# An antibody interface with a YolD-like protein

The target was a YolD-like family protein from Flavobacteriales.

Target sequence: MKTTTLAGTPTLIQKEDIPNLRFPKEPLQRSKDEQSILRKTLRDSMVLGNIHHRKIRIVFQDEEGIKEVRTTIWAADDRFIVLKKGVSIPVDRVVEITF

Starting antibody Fv, numbered sequentially along each chain: VH: EVQLVQSGAEVKKPGSSVKVSCKASGYTFTDSIIHWVRQAPGQGLEWIGEIIVEDDEIKYNQKFKDRATLTVDKSTSTAYMELSSLRSEDTAVYYCARQPNLIEYLALDVWGQGTLVTVSS VL: DIQMTQSPSSVSASVGDRVTITCKASQSIRNVLAWYQQKPGKSPKLLIYKTGNLQSGVPSRFSDSGSGTDFTLTISSLQPEDFATYFCQQSYFLPYTFGGGTKVEIK

Modelled complex:
């Protein structure tokens, strides 16, 4: 059986729905350079987000496919992004952060 | 079509107040921030403040914080700016402008037509 | 407050000319700068946001560059509809502040 999954338009969801998602344990494939860029993007997003309180677009992949949330980031470390209301997304499942 | 339509021109006496309306259409009003910017005759642009429509969170330019009041009415998709204790130097065109509530768009993508407020004795 | 200094204050140019406008910030605003066009009696129109991001519907002859404190707007081949006043705006720090404007006039 062949799985042909291309990144299509992400499914927009609310952050309140994230606890219902399942995330594979396997991290998304990224180079060291891509990982460094993601970390820098997270840090820069939080600096501007703390000034402006704007939403940040986060694209991520759970077991079902590509999803998107638009919300404020409260905290982030190497493993998790913590969103408003304490909901979290594994950093290793993040596809893109639009900044 | 995304539009911001402002109330008409006003002539005010010093010491009075003015309230300018800004009606939004063509998009989901709660997805945006409404900014207020003024332009004195022949001069540049000055930011007054902003209101995040979803949260009613307001940020003012400190120059105006004691005299300006920003509000929204979500049921009519209308933003308001009230400026009190008017002086002749408040004579300007007042604009409302939209920003999408996303950090990537820290800019004002749609502007109202402007409202001339004239303050004269 | 961040001062935004535009130069020149005016420029006389002909259709087809390349026009360059500069904007300097009093401290680093990274790349968080926008450009607006304003014609007489009209409200400003967004051209470019967050340095390098052309607003939908804006012709590709408009471009910008810069980071930190020094920014430029370029009109590669001036058209009749481009005679207007241009403003930069920083939105990295509060309050948001605008440059003083550059008037592009017919030579």
């Amino acid at each position: 059986m062949k799985t042909t999954t291309l990144a299509g338009t992400p499914t927009l969801i609310q952050k309140e729905d994230i606890p219902n998602l399942r995330f594979p344990k396997e991290p998304l494939q990224r180079s060291k350079d891509e990982q460094s860029i993601l970390r820098k993007t997270l840090r820069d997003s939080m600096v501007l987000g703390n000034i402006h309180h704007r939403k940040i677009r986060i694209v991520f992949q759970d077991e079902e496919g590509i999803k998107e949330v638009r919300t404020t980031i409260w905290a982030a470390d190497d493993r998790f992004i913590v969103l408003k209301k304490g909901v979290s997304i594994p950093v290793d499942r993040v596809v893109e952060i639009t900044f | 079509e995304v539009q911001l339509v402002q109330s008409g021109a006003e002539v005010k006496k010093p010491g009075s107040s003015v309230k300018v309306s800004c009606k939004a259409s063509g998009y989901t009003f709660t997805d945006s921030i409404i900014h207020w910017v003024r332009q004195a005759p022949g001069q540049g642009l000055e930011w007054i403040g902003e209101i995040i429509v979803e949260d009613d969170e307001i940020k003012y330019n400190q120059k105006f914080k004691d005299r300006a009041t920003l509000t929204v009415d979500k049921s009519t998709s209308t933003a308001y700016m009230e400026l009190s204790s008017l002086r002749s130097e408040d004579t300007a065109v007042y604009y409302c402008a939209r920003q999408p509530n996303l950090i990537e768009y820290l800019a004002l993508d749609v502007w109202g037509q402007g409202t001339l407020v004239t303050v004269s004795s | 407050d961040i001062q935004m200094t535009q130069s020149p204050s005016s420029v006389s140019a002909s259709v087809g000319d390349r026009v360059t406008i500069t904007c300097k910030a009093s401290q680093s605003i990274r790349n968080v700068l926008a450009w607006y066009q304003q014609k007489p009696g009209k409200s400003p129109k967004l051209l470019i946001y967050k340095t390098g991001n052309l607003q939908s519907g804006v012709p590709s002859r408009f471009s910008d560059s810069g980071s930190g404190t020094d920014f430029t707007l370029t009109i590669s081949s001036l058209q009749p509809e481009d005679f207007a006043t241009y403003f930069c705006q920083q939105s990295y720090f509060l309050p948001y502040t605008f440059g003083g404007g550059t008037k592009v006039e017919i030579k």

All structures and binding outcomes described here were predicted by computation, and none was measured.

## The rim around target R54

The first step was heavy-chain I33→V, in CDR-H1, where isoleucine rested against target R54. The variant was predicted to bind more tightly and became the parent sequence, the basis for further substitutions and comparisons. Valine kept the same contact with one less carbon, so the contacts did not explain the gain.

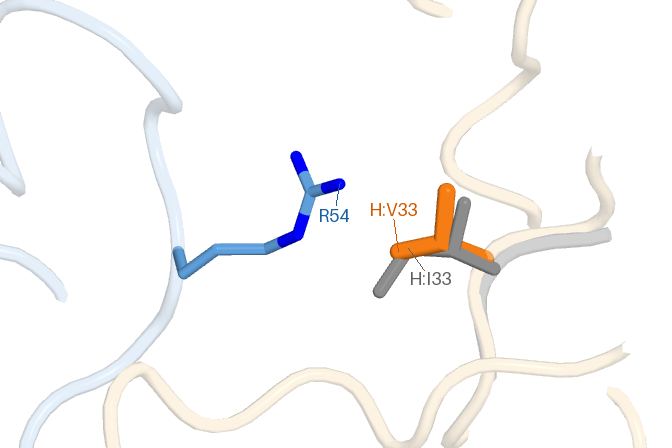
Heavy-chain I33→V beside target R54, with the old side chain in gray, the new one in orange and the target in blue. In every panel, a dashed line is a polar contact in that particular model; the text follows the consensus of the predictions, so the two can differ.

## CDR-H3, CDR-L3 and their neighbors

Heavy-chain N101→W/E104→M altered CDR-H3, where N101 lay against target K55 and hydrogen-bonded to its backbone, and E104 touched target T98. The pair came out far behind in the prediction. No reliable complex emerged, perhaps because tryptophan could not reproduce the small amide's hydrogen bond, although methionine may also have contributed.

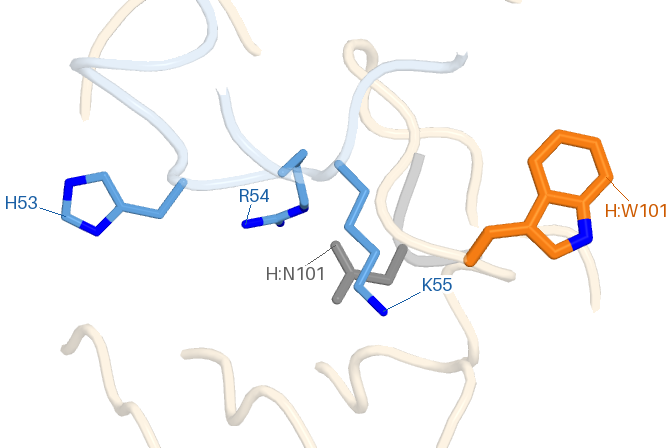
Heavy-chain N101→W with target H53, R54 and K55.

The next step combined heavy-chain L106→V/light-chain Y92→R. Both original residues touched target L48 and H52, the tyrosine reaching H52 through a backbone hydrogen bond. Predicted binding was much weaker, with no dependable binding geometry. Shortening one side chain and charging the other plausibly deprived target L48 of nonpolar cover.

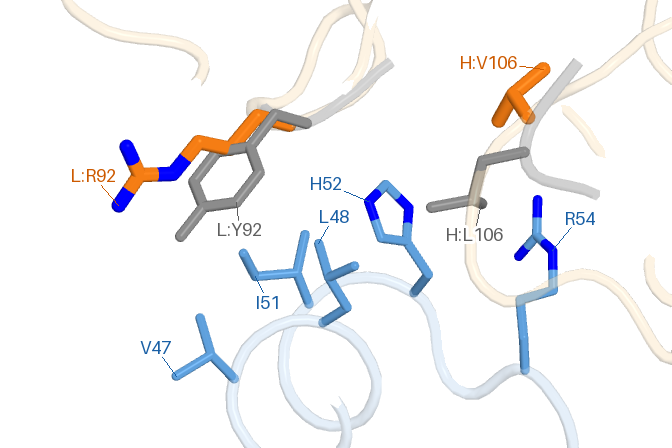
Heavy-chain L106→V/light-chain Y92→R near target V47, L48, I51 and H52.

Light-chain S91→R replaced a CDR-L3 serine whose backbone hydrogen-bonded to target H52. This substitution was expected to hurt badly, and the antibody could not be placed with confidence. Arginine has the same backbone, so its bulk, or its charge near target R54, was the likelier problem.

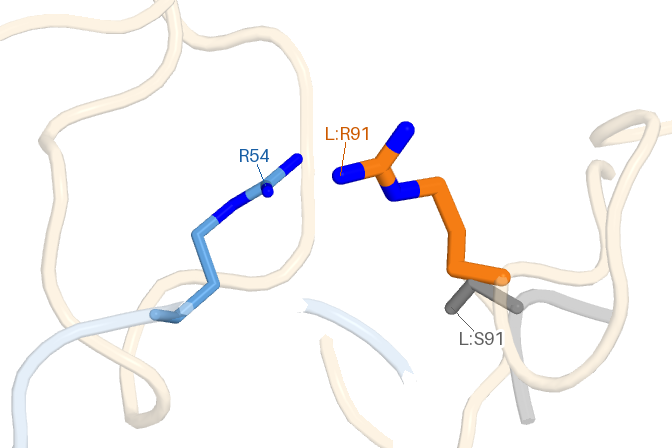
Light-chain S91→R and target R54.

Heavy-chain N101→Y/I103→Q changed residues that both hydrogen-bonded to the backbone of target K55. I103 also nestled among target L48, H52, R54, I56 and F99. The modelled interface deteriorated sharply, leaving the new contacts uncertain. A polar amide probably suited that largely hydrophobic pocket poorly, though its effect could not be separated from the tyrosine's.

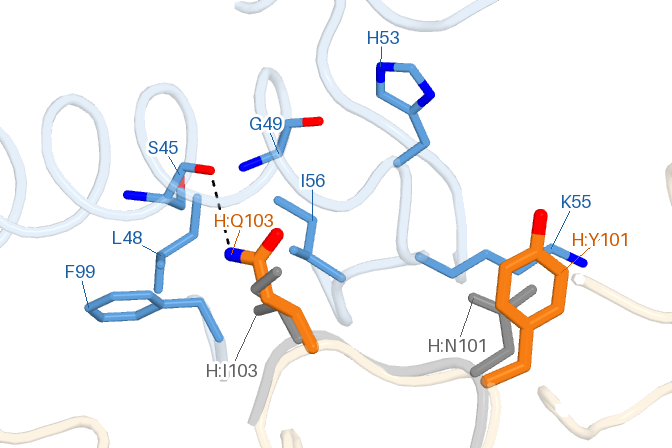
Heavy-chain N101→Y/I103→Q among target L48, H53, K55, I56 and F99.

In heavy-chain D55→W/light-chain Y92→W, tryptophans replaced an aspartate that grazed target K84 and the tyrosine beside target L48 and H52. The variant was predicted to bind far worse and gave no trustworthy structure. Either indole may have been too large for its surroundings.

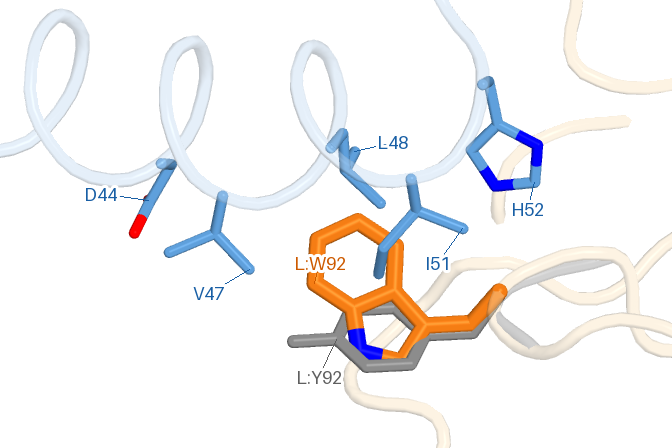
Light-chain Y92→W facing target D44, V47, L48, I51 and H52.

## The basic patch at target R54 and K55

Heavy-chain E50→W/N101→W removed a CDR-H2 salt bridge to target R54 along with the amide bonded to the backbone of target K55. The pair fell far behind the parent sequence in the prediction, without a convincing bound arrangement. Large rings were presumably poor replacements for these polar partners.

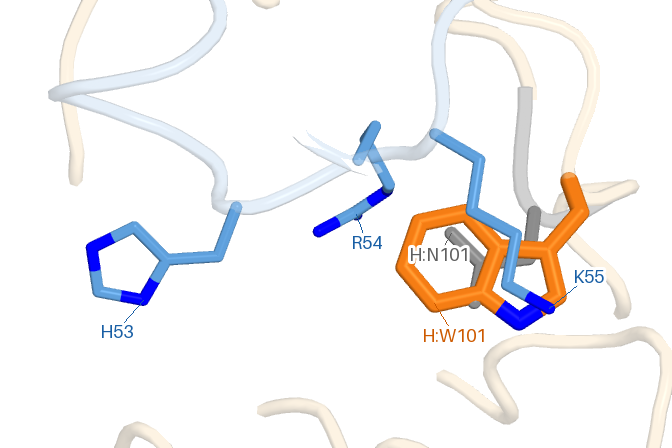
Heavy-chain N101→W alongside target H53, R54 and K55.

Heavy-chain L102→Q exchanged a leucine lying against target K55 and R70. Much weaker binding was predicted, and the glutamine's contacts could not be assigned. Lysine and arginine have long hydrocarbon stems beneath their charges, and this parent sequence may have depended on leucine covering them.

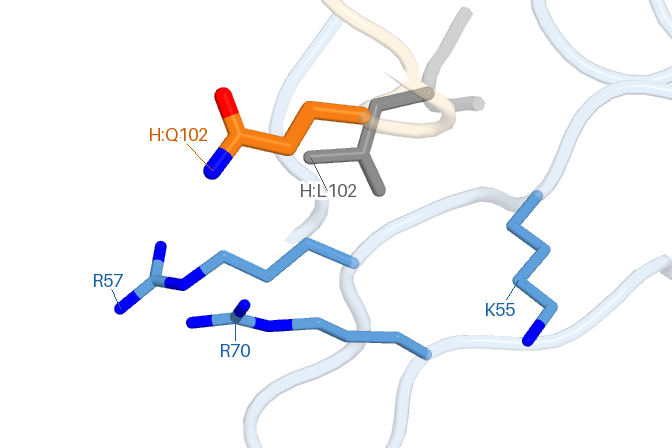
Heavy-chain L102→Q with target K55, R57 and R70.

Heavy-chain E54→R/light-chain S91→R replaced a glutamate paired with target K55 and the serine whose backbone met target H52. The combination was expected to hurt severely, and no credible complex formed in the model. Charge repulsion was a likely factor, but light-chain S91→R had already been very costly alone.

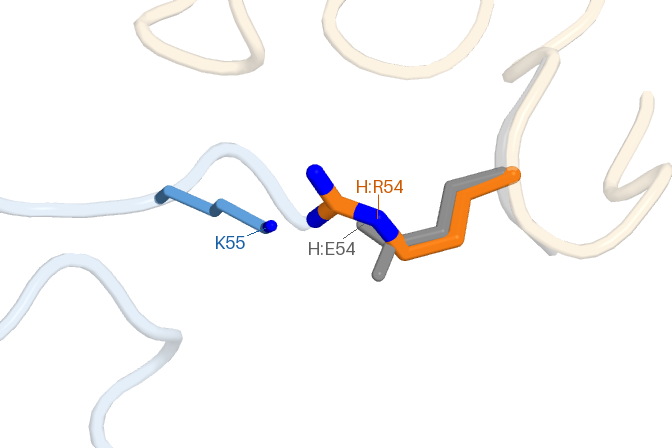
Heavy-chain E54→R opposite target K55.

Heavy-chain Q99→E/L102→Q altered the glutamine hydrogen-bonded to target R54 and the leucine covering target K55 and R70. The modelled interface improved, and both substitutions entered the parent sequence. E99 formed a salt bridge with target R54, whereas Q102 only brushed the basic patch. Elsewhere, heavy-chain I52 met target H53, and light-chain K50 lost its hydrogen bond to the backbone of target F99. Because L102→Q alone had fared so poorly, the gain probably came from the added negative charge beside target R54.

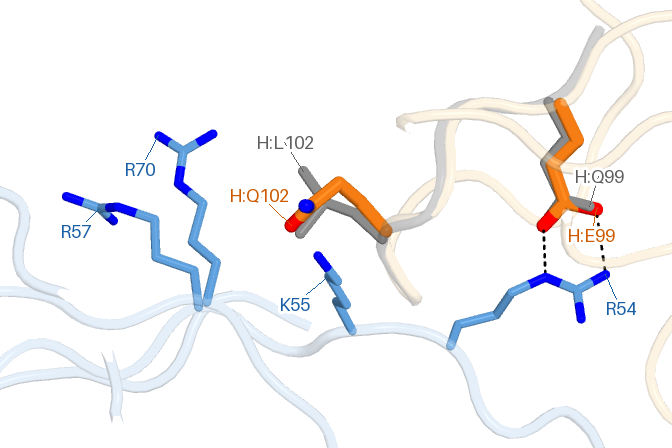
Heavy-chain Q99→E/L102→Q amid target R54, K55, R57 and R70.

Heavy-chain E99→P/light-chain S91→N then replaced that salt-bridging glutamate and the serine bonded to target H52. Predicted binding dropped steeply, and the antibody's placement became uncertain. Proline removed the charge and may have distorted CDR-H3, while the asparagine's share remained unknown.

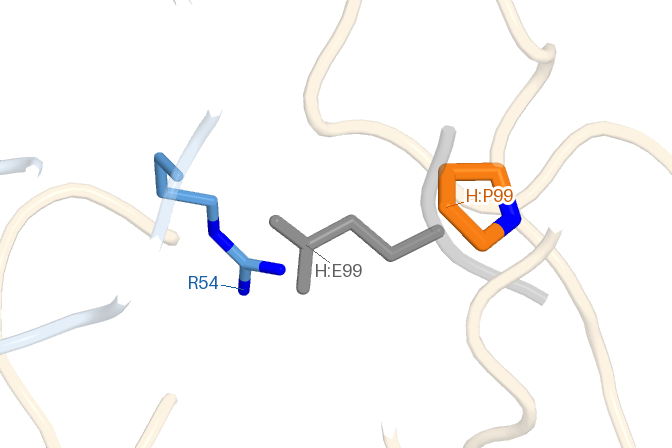
Heavy-chain E99→P next to target R54.

## The target helix and adjoining strands

Heavy-chain Q102→W/light-chain V32→L enlarged both the glutamine skimming the basic patch and a valine touching L48 on the target helix. This step came out behind in the prediction. Tryptophan lay across target K55, I56, R57 and R70, and leucine kept the L48 contact. At target H52, light-chain L94 gained a contact while heavy-chain K59 lost its hydrogen bond and packing. The added surface apparently did not repay the rearrangement, though neither substitution was tested alone.

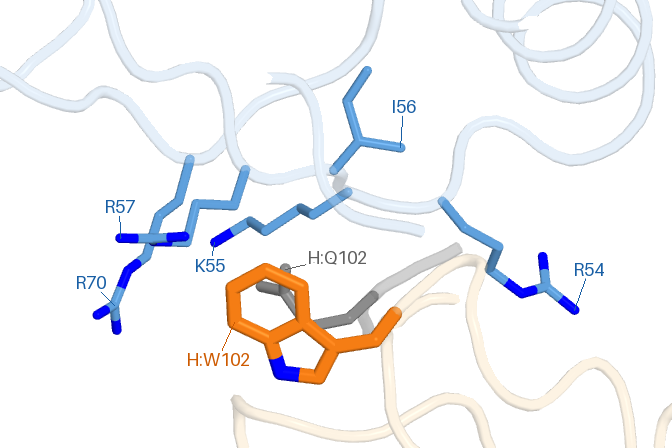
Heavy-chain Q102→W against target K55, I56, R57 and R70.

Light-chain Y92→F removed the hydroxyl from the tyrosine that touched target L48 and bonded through its backbone to target H52. Predicted binding was essentially unchanged, so the parent sequence kept tyrosine. Phenylalanine preserved both interactions and reached target V47, while light-chain Y96 lost its hydrogen bond to target H52. The hydroxyl at position 92 therefore seemed dispensable.

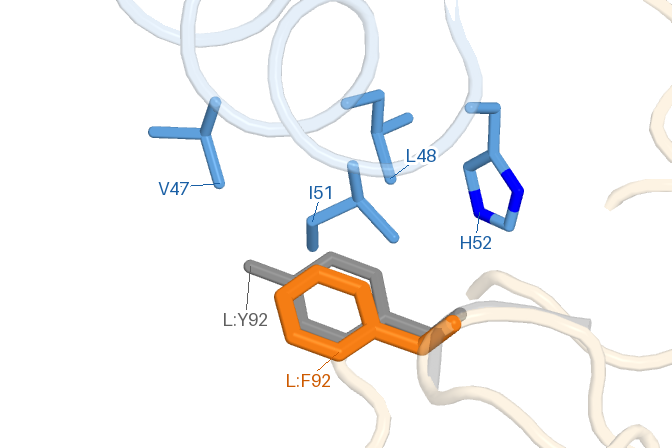
Light-chain Y92→F beside target V47, L48, I51 and H52.

Heavy-chain E50→N/Q102→W changed a glutamate salt-bridged to target R54 and the loosely engaged glutamine. The modelled interface deteriorated greatly. Asparagine scarcely reached R54, tryptophan covered target K55, I56 and R70, and heavy-chain K59 again let go of target H52. The setback exceeded that of the earlier tryptophan pairing, suggesting that the lost salt bridge mattered.

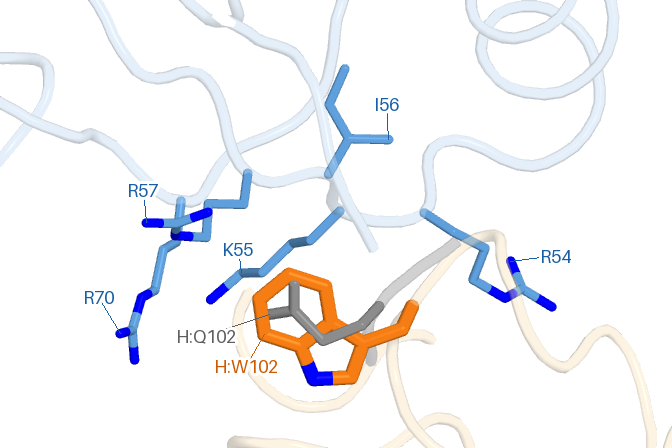
Heavy-chain Q102→W with target R54, K55, I56, R57 and R70.

Heavy-chain I103→N replaced the isoleucine seated among target L48, R54, I56 and F99, whose backbone paired with that of target K55. The variant was predicted to bind far more weakly and had no well-defined bound position. Burying a short amide among hydrophobic groups would cost hydration and return little packing, which probably explained the loss.

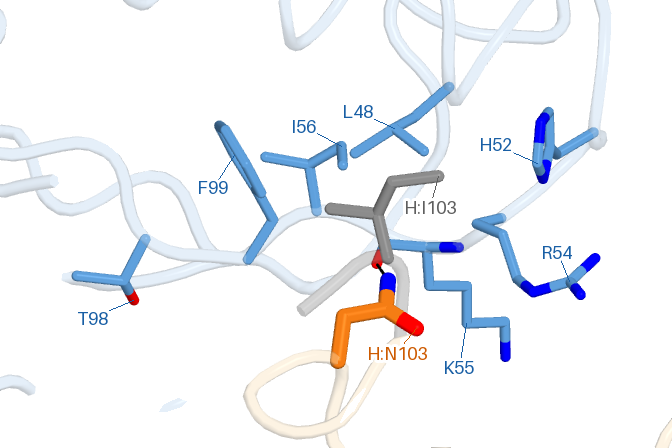
Heavy-chain I103→N surrounded by target L48, H52, R54, I56 and F99.

Light-chain R30→F changed a CDR-L1 arginine that formed a salt bridge with target D44 but also sat near the like charge of target K40. The substitution was expected to hurt greatly, and the ring's contacts could not be established. Attraction to D44 seemed to have outweighed any repulsion from K40.

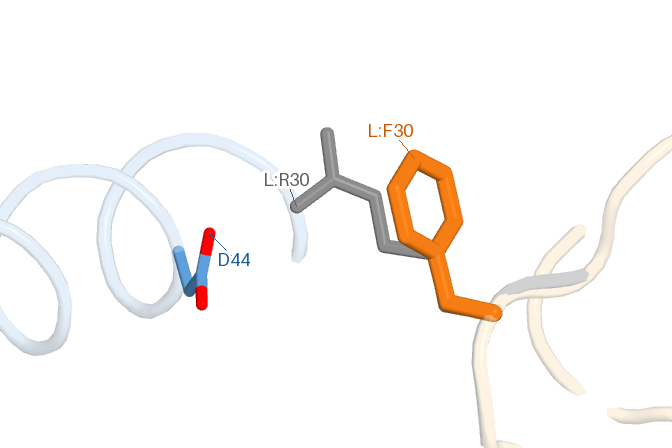
Light-chain R30→F opposite target D44.

Heavy-chain N101→D/light-chain V32→W altered the asparagine that touched target R54 and bonded to the K55 backbone, plus the valine on target L48. The prediction put this pair far behind. Tryptophan spread over target D44, V47 and L48, but aspartate merely grazed target F99. Unlike asparagine, a carboxylate cannot donate a hydrogen bond, which may explain the lost backbone link, although the bulky tryptophan could also have shifted the interface.

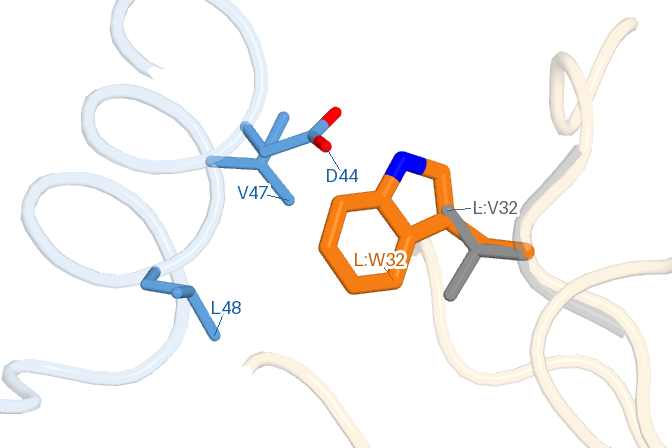
Light-chain V32→W along target D44, V47 and L48.

Heavy-chain Q102→L/I103→L replaced the glutamine at the edge of the basic patch and the isoleucine among target L48, R54, I56 and F99. Tighter binding was predicted, and both substitutions were kept. L102 again rested on target K55 and R70. L103 retained the isoleucine's contacts, including the backbone pairing with K55, and also reached target S45, G49 and H52. Light-chain L94 gained contact with target H52 as light-chain Y96 lost its hydrogen bond there. Leucine branches farther from the backbone than isoleucine and may have filled the pocket better, but the restored L102 could equally have contributed.

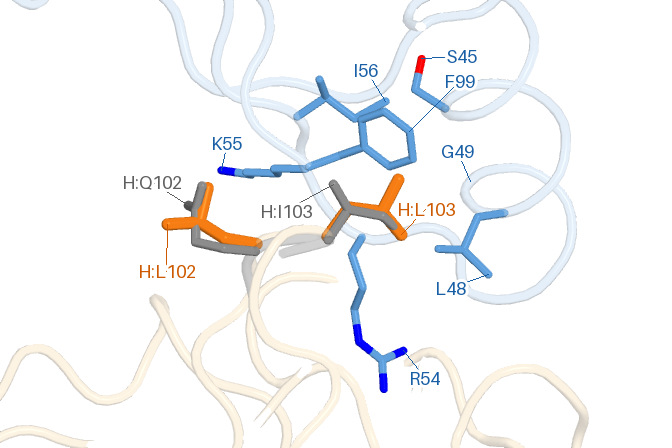
Heavy-chain Q102→L/I103→L with target S45, L48, G49, R54, K55, I56 and F99.

## The interface as a whole

The highest-ranked variant carried heavy-chain I33→V/Q99→E/I103→L, with heavy-chain position 102 back at leucine and the light chain unchanged. It was predicted to bind far better than the starting design, and its interface was modelled with confidence.

Final sequence: VH: EVQLVQSGAEVKKPGSSVKVSCKASGYTFTDSVIHWVRQAPGQGLEWIGEIIVEDDEIKYNQKFKDRATLTVDKSTSTAYMELSSLRSEDTAVYYCAREPNLLEYLALDVWGQGTLVTVSS VL: DIQMTQSPSSVSASVGDRVTITCKASQSIRNVLAWYQQKPGKSPKLLIYKTGNLQSGVPSRFSDSGSGTDFTLTISSLQPEDFATYFCQQSYFLPYTFGGGTKVEIK

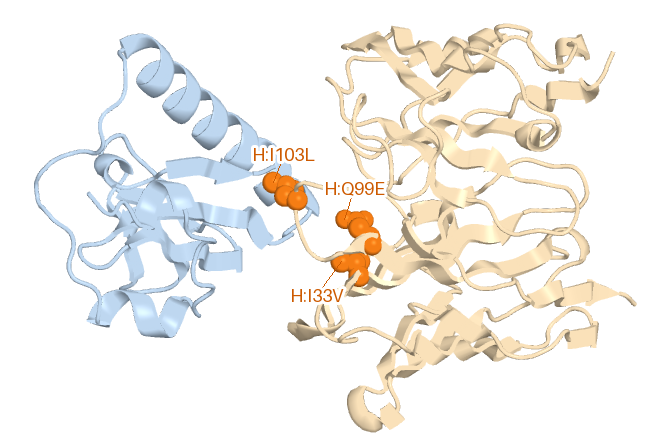
The final complex, with the target in pale blue, the antibody in pale orange and the side chains of heavy-chain I33→V/Q99→E/I103→L as orange spheres.

The predictions favored complementary charges around a hydrophobic center. Target R54 was best served by glutamates at heavy-chain 50 and 99, with valine at heavy-chain 33 alongside. Heavy-chain E54 paired with target K55, and light-chain R30 with target D44. The pocket lined by target L48, I56 and F99 called for an aliphatic side chain at heavy-chain 103, and the best variant had leucines there and at heavy-chain 102 and 106. The models also favored keeping asparagine at heavy-chain 101 for the target K55 backbone, a small serine at light-chain 91, and tyrosine or phenylalanine at light-chain 92 against the helix.

The predictions argued against polar residues in the pocket, added positive charge near target R54 and K55, and removal of the salt bridges. Every variant with a new tryptophan also fell behind, although each carried a second substitution.